Designing a minibinder against a Treponema DUF4406 protein

The surface this minibinder covered was a helical face of a DUF4406 domain-containing protein from Treponema, where aliphatic and aromatic side chains lay among charged ones. All structures and binding effects described here were computed, and none was measured.

Target sequence: MIVYISGPITGIKNNNTEAFYKMEKALKKSFEKLPYFKIVNPQRLAIRVDAYFKEISRVLKKEKRPRWEDYMRACIAELAGCSHVVVLENYKKSKGVKVELFLAKLLGIPIFFSLEELRNNYKKF

Starting binder, 65 residues: MIMRDPPEQYPEDLLREFNEAIAAFIKLAGRAFGAGGPTPAEAAELARLFFRILALTKELRRRKR

Co-folded model of the target and the binder:
């Protein structure tokens, strides 16, 4: 089970980091004993993208900053390999979440709007 | 002998196509979801671009070896 955490980032304090890591922590507590359990957290992807661009800037001696497209590229690539999507609260106005849910539906990846909903679905197997 | 099949693309051509597909997808997604959701035509084009991105990702990873 590879779970993608989908949630609003833009226009929220600290890019909604607390909500993403709270969900990640809860998912670990619920499923850490499962074989091949993984979590894709966009906040961790963003940190990697930022680090990559900092290193590129240093090597090239020219400022290179990631754009929204660079973050979305990383997220889209990881989402395609996930088996489940869990959605954070207050998602309905988020363009990023709308894109992610569109792609999840296109790939046939089941979408859950709470951890409890995900737990209930998993217990049926 | 004249071959009808196109020659195999070079890695930098694949990377250019990948970057173009990403840019096109993100531009269309931004417009469509910013306007309340894609039309059926926009949804079809978004799907086409996304599956092309996936195919190019797989090919780029294969050639990284």
């Amino acid at each position: 089970m590879i779970v993608y955490i989908s949630g609003p980032i833009t226009g929220i304090k600290n890019n909604n980091t607390e909500a993403f890591y709270k969900m990640e922590k809860a998912l670990k507590k619920s499923f850490e004993k499962l074989p091949y359990f993984k979590i894709v957290n966009p906040q961790r992807l963003a940190i990697r993208v930022d680090a990559y661009f900092k290193e590129i800037s240093r090597v090239l001696k020219k400022e290179k900053r990631p754009r929204w497209e660079d973050y979305m590229r990383a997220c889209i690539a990881e989402l395609a390999g996930c088996s489940h999507v869990v959605v954070l609260e207050n998602y309905k106005k988020s363009k990023g979440v709308k894109v992610e849910l569109f792609l999840a539906k296109l790939l046939g990846i089941p979408i859950f709007f709470s951890l409890e909903e995900l737990r209930n679905n998993y217990k049926k197997f | 002998m004249i071959m009808r099949d196109p020659p195999e693309q070079y890695p930098e051509d694949l990377l250019r196509e990948f970057n173009e597909a990403i840019a096109a997808f993100i531009k269309l997604a931004g417009r469509a979801f910013g306007a309340g959701g894609p039309t059926p035509a926009e949804a079809a084009e978004l799907a086409r671009l996304f599956f092309r991105i996936l195919a190019l990702t797989k090919e780029l990873r294969r050639r990284k070896r």

The starting design met the target with two helices. From the first, binder I22 rested on target R73, F25 on I76, V99 and L103, I26 on W68, E69 and M72, and F33 on K98, V99 and F102. From the second, binder A43 and L46 met target F102, while A47, F50 and F51 together covered I76, L103, L106 and L107. Each trial made one substitution in the best design so far and was compared with that design.

Trial 1. F25D, in the binder's first helix, sharply decreased predicted affinity. The phenylalanine had lain against target I76, V99 and L103, and with aspartate the binder could not be placed reliably. A short, charged side chain probably suited this greasy patch poorly, since burying a carboxylate without a partner is costly. F25 was kept.

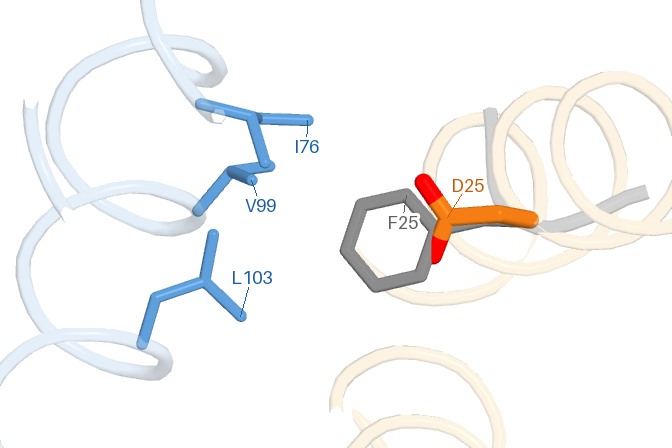
F25D with the variant laid onto the earlier design's pose, showing the old side chain in gray, the new one in orange, and target I76, V99 and L103 in blue. Dashes in these pictures mark polar contacts in a single prediction; only those that persist from model to model count as bonds in the text.

Trial 2. A43F, in the second helix, ranked far lower than the starting design. Alanine's methyl group had sat directly against target F102, whereas the variant had no dependable binding pose. Two aromatic rings can pack well together, but there was probably too little room here for a second one. The alanine stayed.

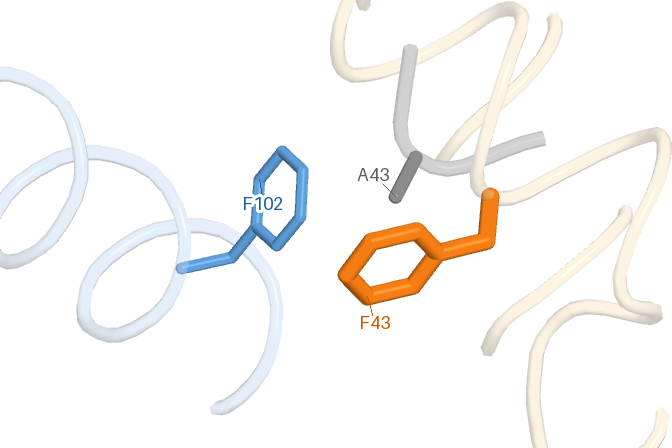
Binder substitution A43F beside target F102.

Trial 3. With A47F, one turn farther along that helix, predicted affinity fell steeply. A47 had touched target L106, and no convincing complex emerged with phenylalanine in its place. The likely reason was again size: a small side chain lets two helices approach closely, while a large one can hold them apart. The substitution was dropped.

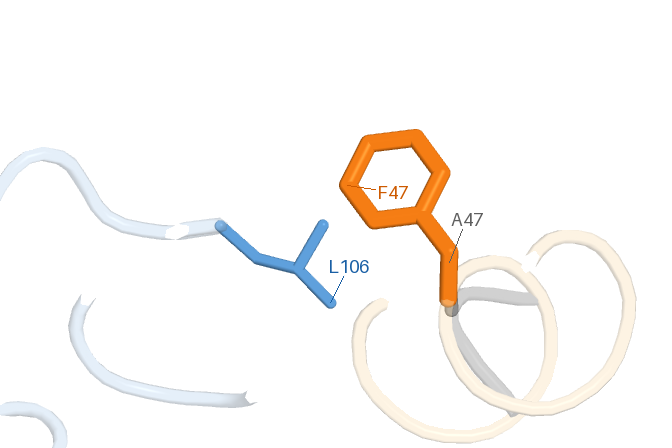
Binder substitution A47F beside target L106.

Trial 4. F50L, also in the second helix, ranked lower. The original ring had spanned target I76, L103 and L107, but the leucine variant's position on the target was uncertain. Leucine is hydrophobic too, so the loss suggested that the reach or flat shape of phenylalanine mattered. F50 was retained.

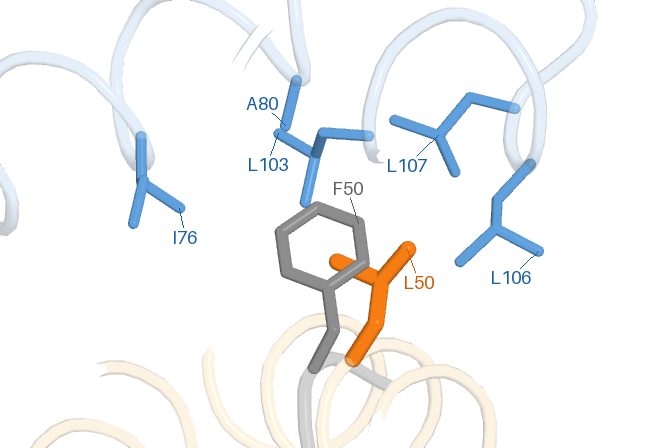
F50L with target I76, A80, L103, L106 and L107.

Trial 5. F33M, late in the first helix, brought a large decrease in predicted affinity. F33 had nestled against target K98, V99 and F102, and the methionine version gave no trustworthy pose to compare. A flexible chain may have been a poor stand-in for a rigid ring that could lie against both F102 and the hydrocarbon stem of K98. The starting design remained the best so far.

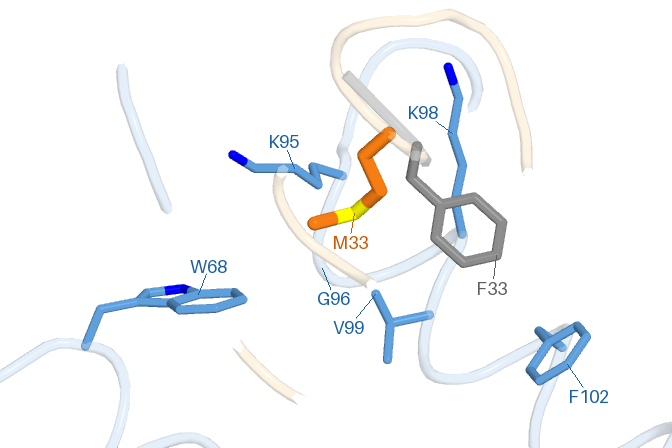
F33M, with the variant laid onto the earlier design's pose, among target W68, K95, G96, K98, V99 and F102.

Trial 6. I22W, in the first helix, greatly increased predicted affinity. Isoleucine had reached only target R73, while tryptophan kept that contact and extended to I76 and A77. Elsewhere, binder A29 came to rest on target V99. The broad indole ring probably covered nonpolar surface that isoleucine had left open, while still lying against the arginine. This variant became the best design so far.

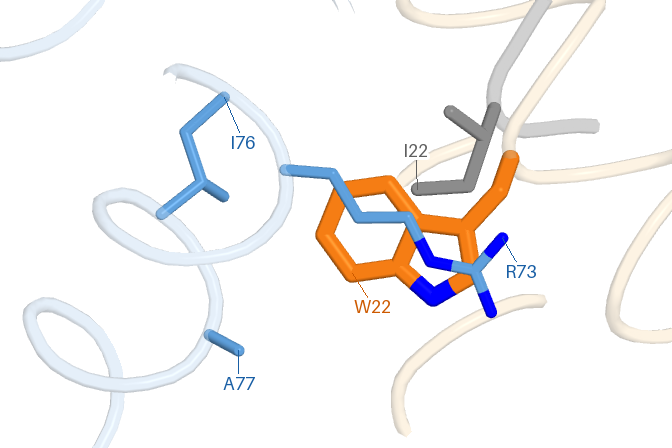
I22W with target R73, I76 and A77.

Trial 7. F18I, a turn before W22, left the ranking essentially unchanged. Both phenylalanine and isoleucine only grazed target R73, so the ring apparently had little to contribute at this edge of the interface. The substitution was not carried forward.

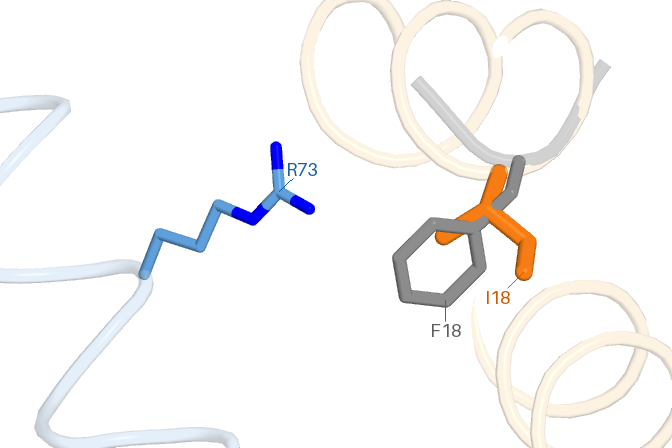
Binder substitution F18I near target R73.

Trial 8. R63Q, at the end of the second helix, made no appreciable difference to predicted affinity. Neither arginine nor glutamine held a lasting contact with the target, which suggested that this positive charge mattered little for binding. Binder I26 lost its contact with target W68, at no evident cost. R63 stayed.

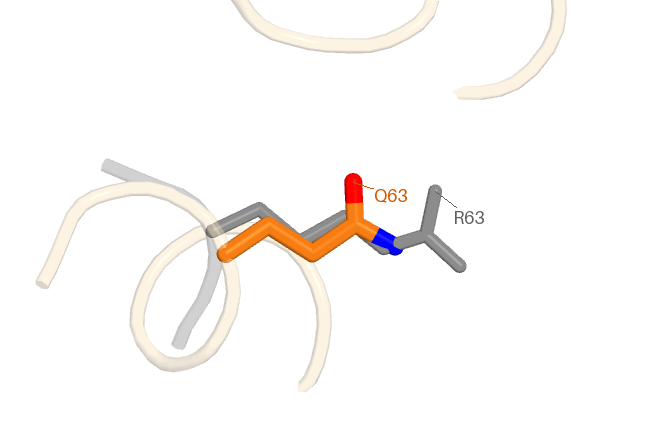
R63Q, with no target residue close enough to be drawn.

Trial 9. K64R, in the binder's C-terminal tail, ranked about level with the best design so far. One positive side chain replaced another, and neither engaged the target consistently, so there was presumably little to gain or lose. The lysine was kept.

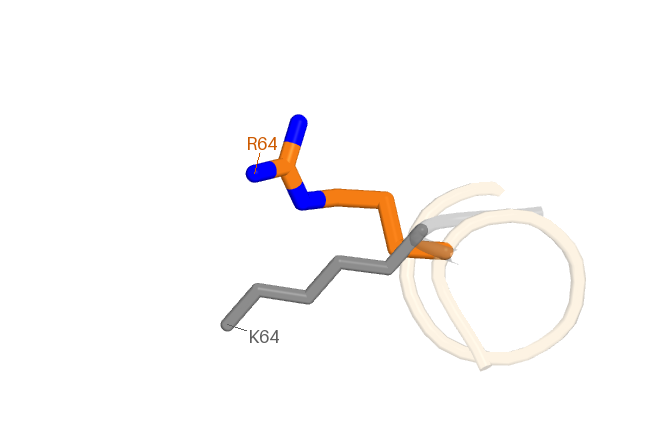
K64R, with no target residue within drawing distance.

Trial 10. F25V, back in the first helix, ranked much lower. In the design carrying W22, F25 had leaned on target L103, and with valine no reliable binding arrangement was found. Valine carries no charge, so the charge of aspartate could not explain both losses at this position. Both replacements were short and less favorable in a helix, and either property might have contributed. F25 remained.

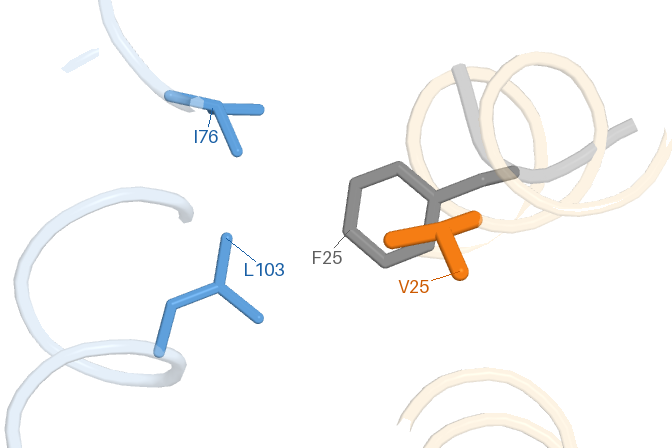
F25V with target I76 and L103.

Trial 11. M1N, at the binder's N-terminus, increased predicted affinity. Neither the methionine nor the smaller, polar asparagine made a persistent contact with the target, so the contacts did not explain the gain. N1 was carried forward alongside W22.

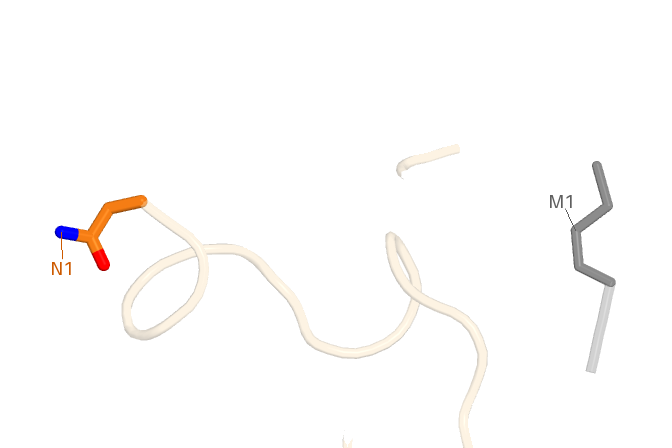
M1N, with the old binder laid onto the new pose and no target residue near enough to be drawn.

Trial 12. R4F, in the N-terminal loop, ranked higher. Arginine had rested against target Y52 alone, whereas phenylalanine met L45, R48, V49 and Y52. Hydrogen bonds also appeared nearby: binder N1 bonded to target E78 and the backbone of A74, and the backbone of binder M3 bonded to target Y52. A neutral ring probably suited this largely nonpolar patch better than a positive charge close to R48, and it may have steadied the loop enough for those bonds to form. F4 joined N1 and W22 in the best design so far.

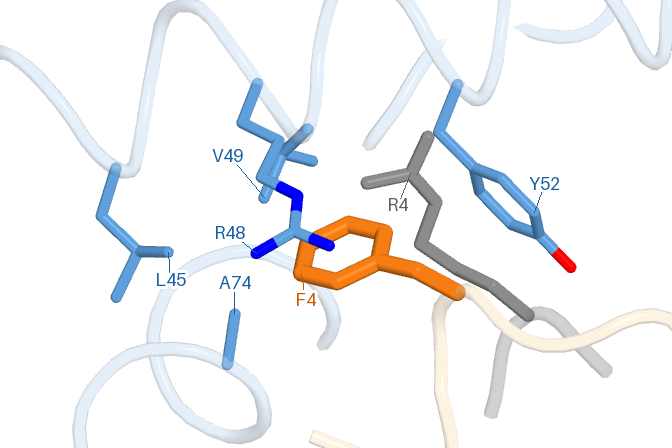
R4F with target L45, R48, V49, Y52 and A74.

Trial 13. After F33Y, in the first helix, predicted affinity held about steady. Tyrosine preserved the contacts with target K98, V99 and F102 and added K95, while binder F25 picked up target V99. The extra contacts brought no clear benefit. Set beside F33M, this suggested that the aromatic ring was the useful feature and the hydroxyl was merely tolerated. F33 was kept.

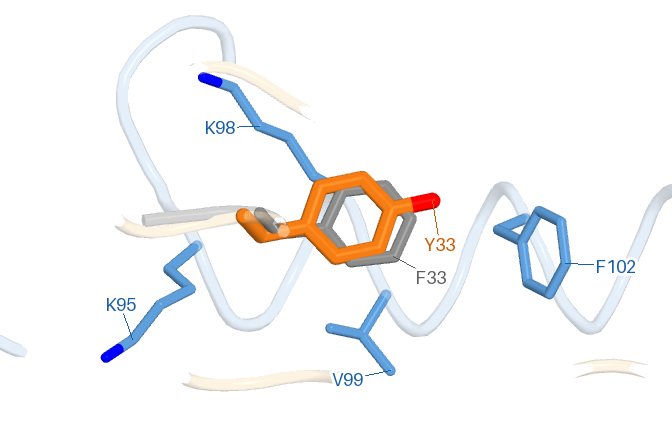
F33Y with target K95, K98, V99 and F102.

Trial 14. A43G, in the second helix, ranked about the same as the best design so far. Alanine had pressed against target F102, and glycine only brushed it. Together with A43F, this implied that staying small mattered more here than the contact made by the methyl group. Glycine was not adopted.

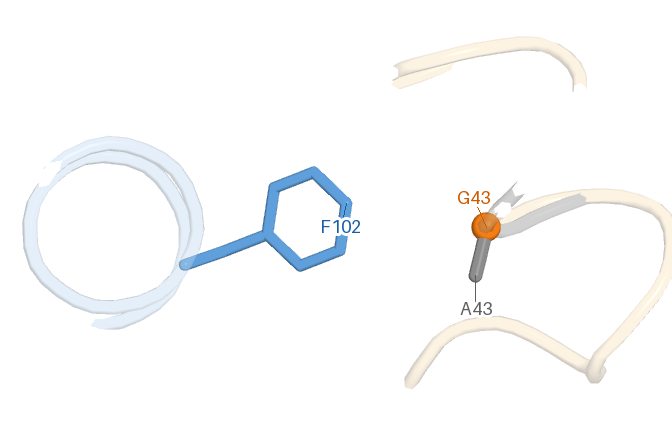
Binder substitution A43G beside target F102.

Trial 15. F4Y, in the N-terminal loop, had little effect on predicted affinity. Tyrosine still lay against target R48, V49 and Y52 but no longer L45, and binder M3 lost its contact with target D70. Either ring seemed to cover enough of this patch to serve. The phenylalanine stayed.

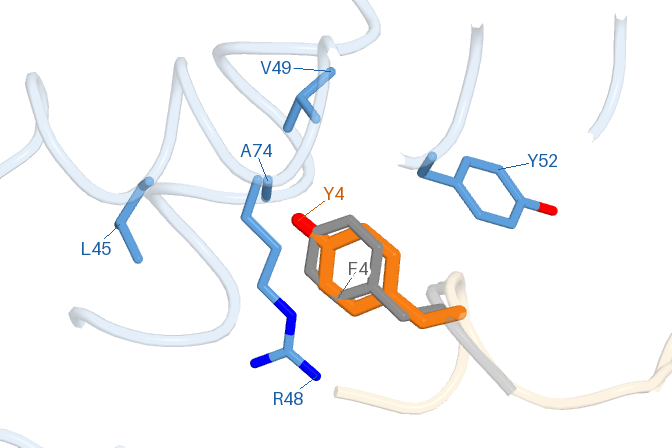
F4Y with target L45, R48, V49, Y52 and A74.

Trial 16. G34Q, near the end of the first helix, produced no real shift in rank. Glycine had scarcely reached target K95, while glutamine formed a hydrogen bond with it. Such a bond at the rim of an interface competes with water, which may be why it gave no net gain. G34 was retained.

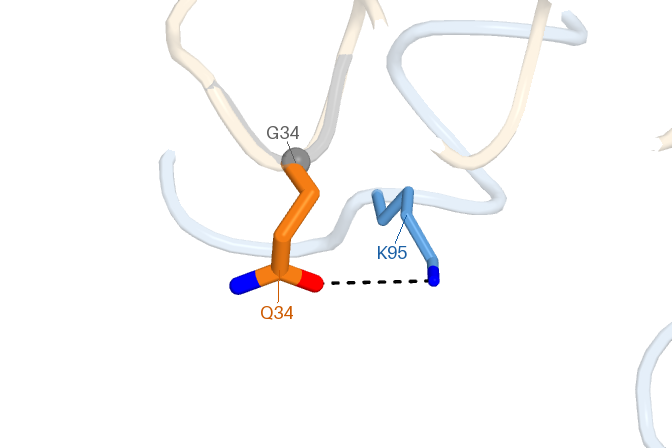
Binder substitution G34Q beside target K95.

The best design overall came from trial 12 and carried M1N+R4F+I22W. It ranked far higher than the start, and its interface was predicted with confidence.

Final binder sequence: NIMFDPPEQYPEDLLREFNEAWAAFIKLAGRAFGAGGPTPAEAAELARLFFRILALTKELRRRKR

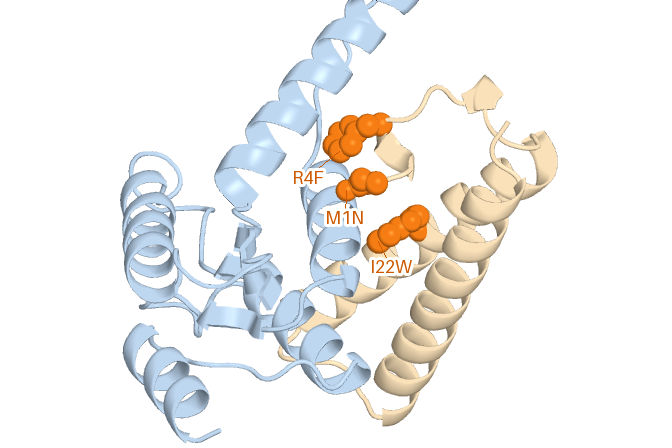
The whole final complex, with the target in pale blue, the binder in pale orange and the side chains of M1N+R4F+I22W as orange spheres.

The predictions favored a binder that laid aromatic rings across this target's helices. Tryptophan at binder position 22, against target R73, I76 and A77, gave the largest gain. Phenylalanine was preferred at 25 and 50, around target L103, and either phenylalanine or tyrosine served at 33, beside K98, V99 and F102. The same two rings suited position 4, against target R48, V49 and Y52. Asparagine was favored at position 1, though its hydrogen bonds appeared only once F4 was present. Binder M3, I26, A29, L46 and F51 supplied further packing, and N19 hydrogen-bonded to target R73, but these positions were not varied.

Where the second helix approached target F102 and L106, the predictions favored small residues: alanine or glycine at 43 and alanine at 47. The substitutions tried at 18, 34, 63 and 64 made little difference. The changes to avoid, as modelled, were a bulky ring at 43 or 47 and the loss of the ring at 25, 33 or 50, even to another hydrophobic side chain.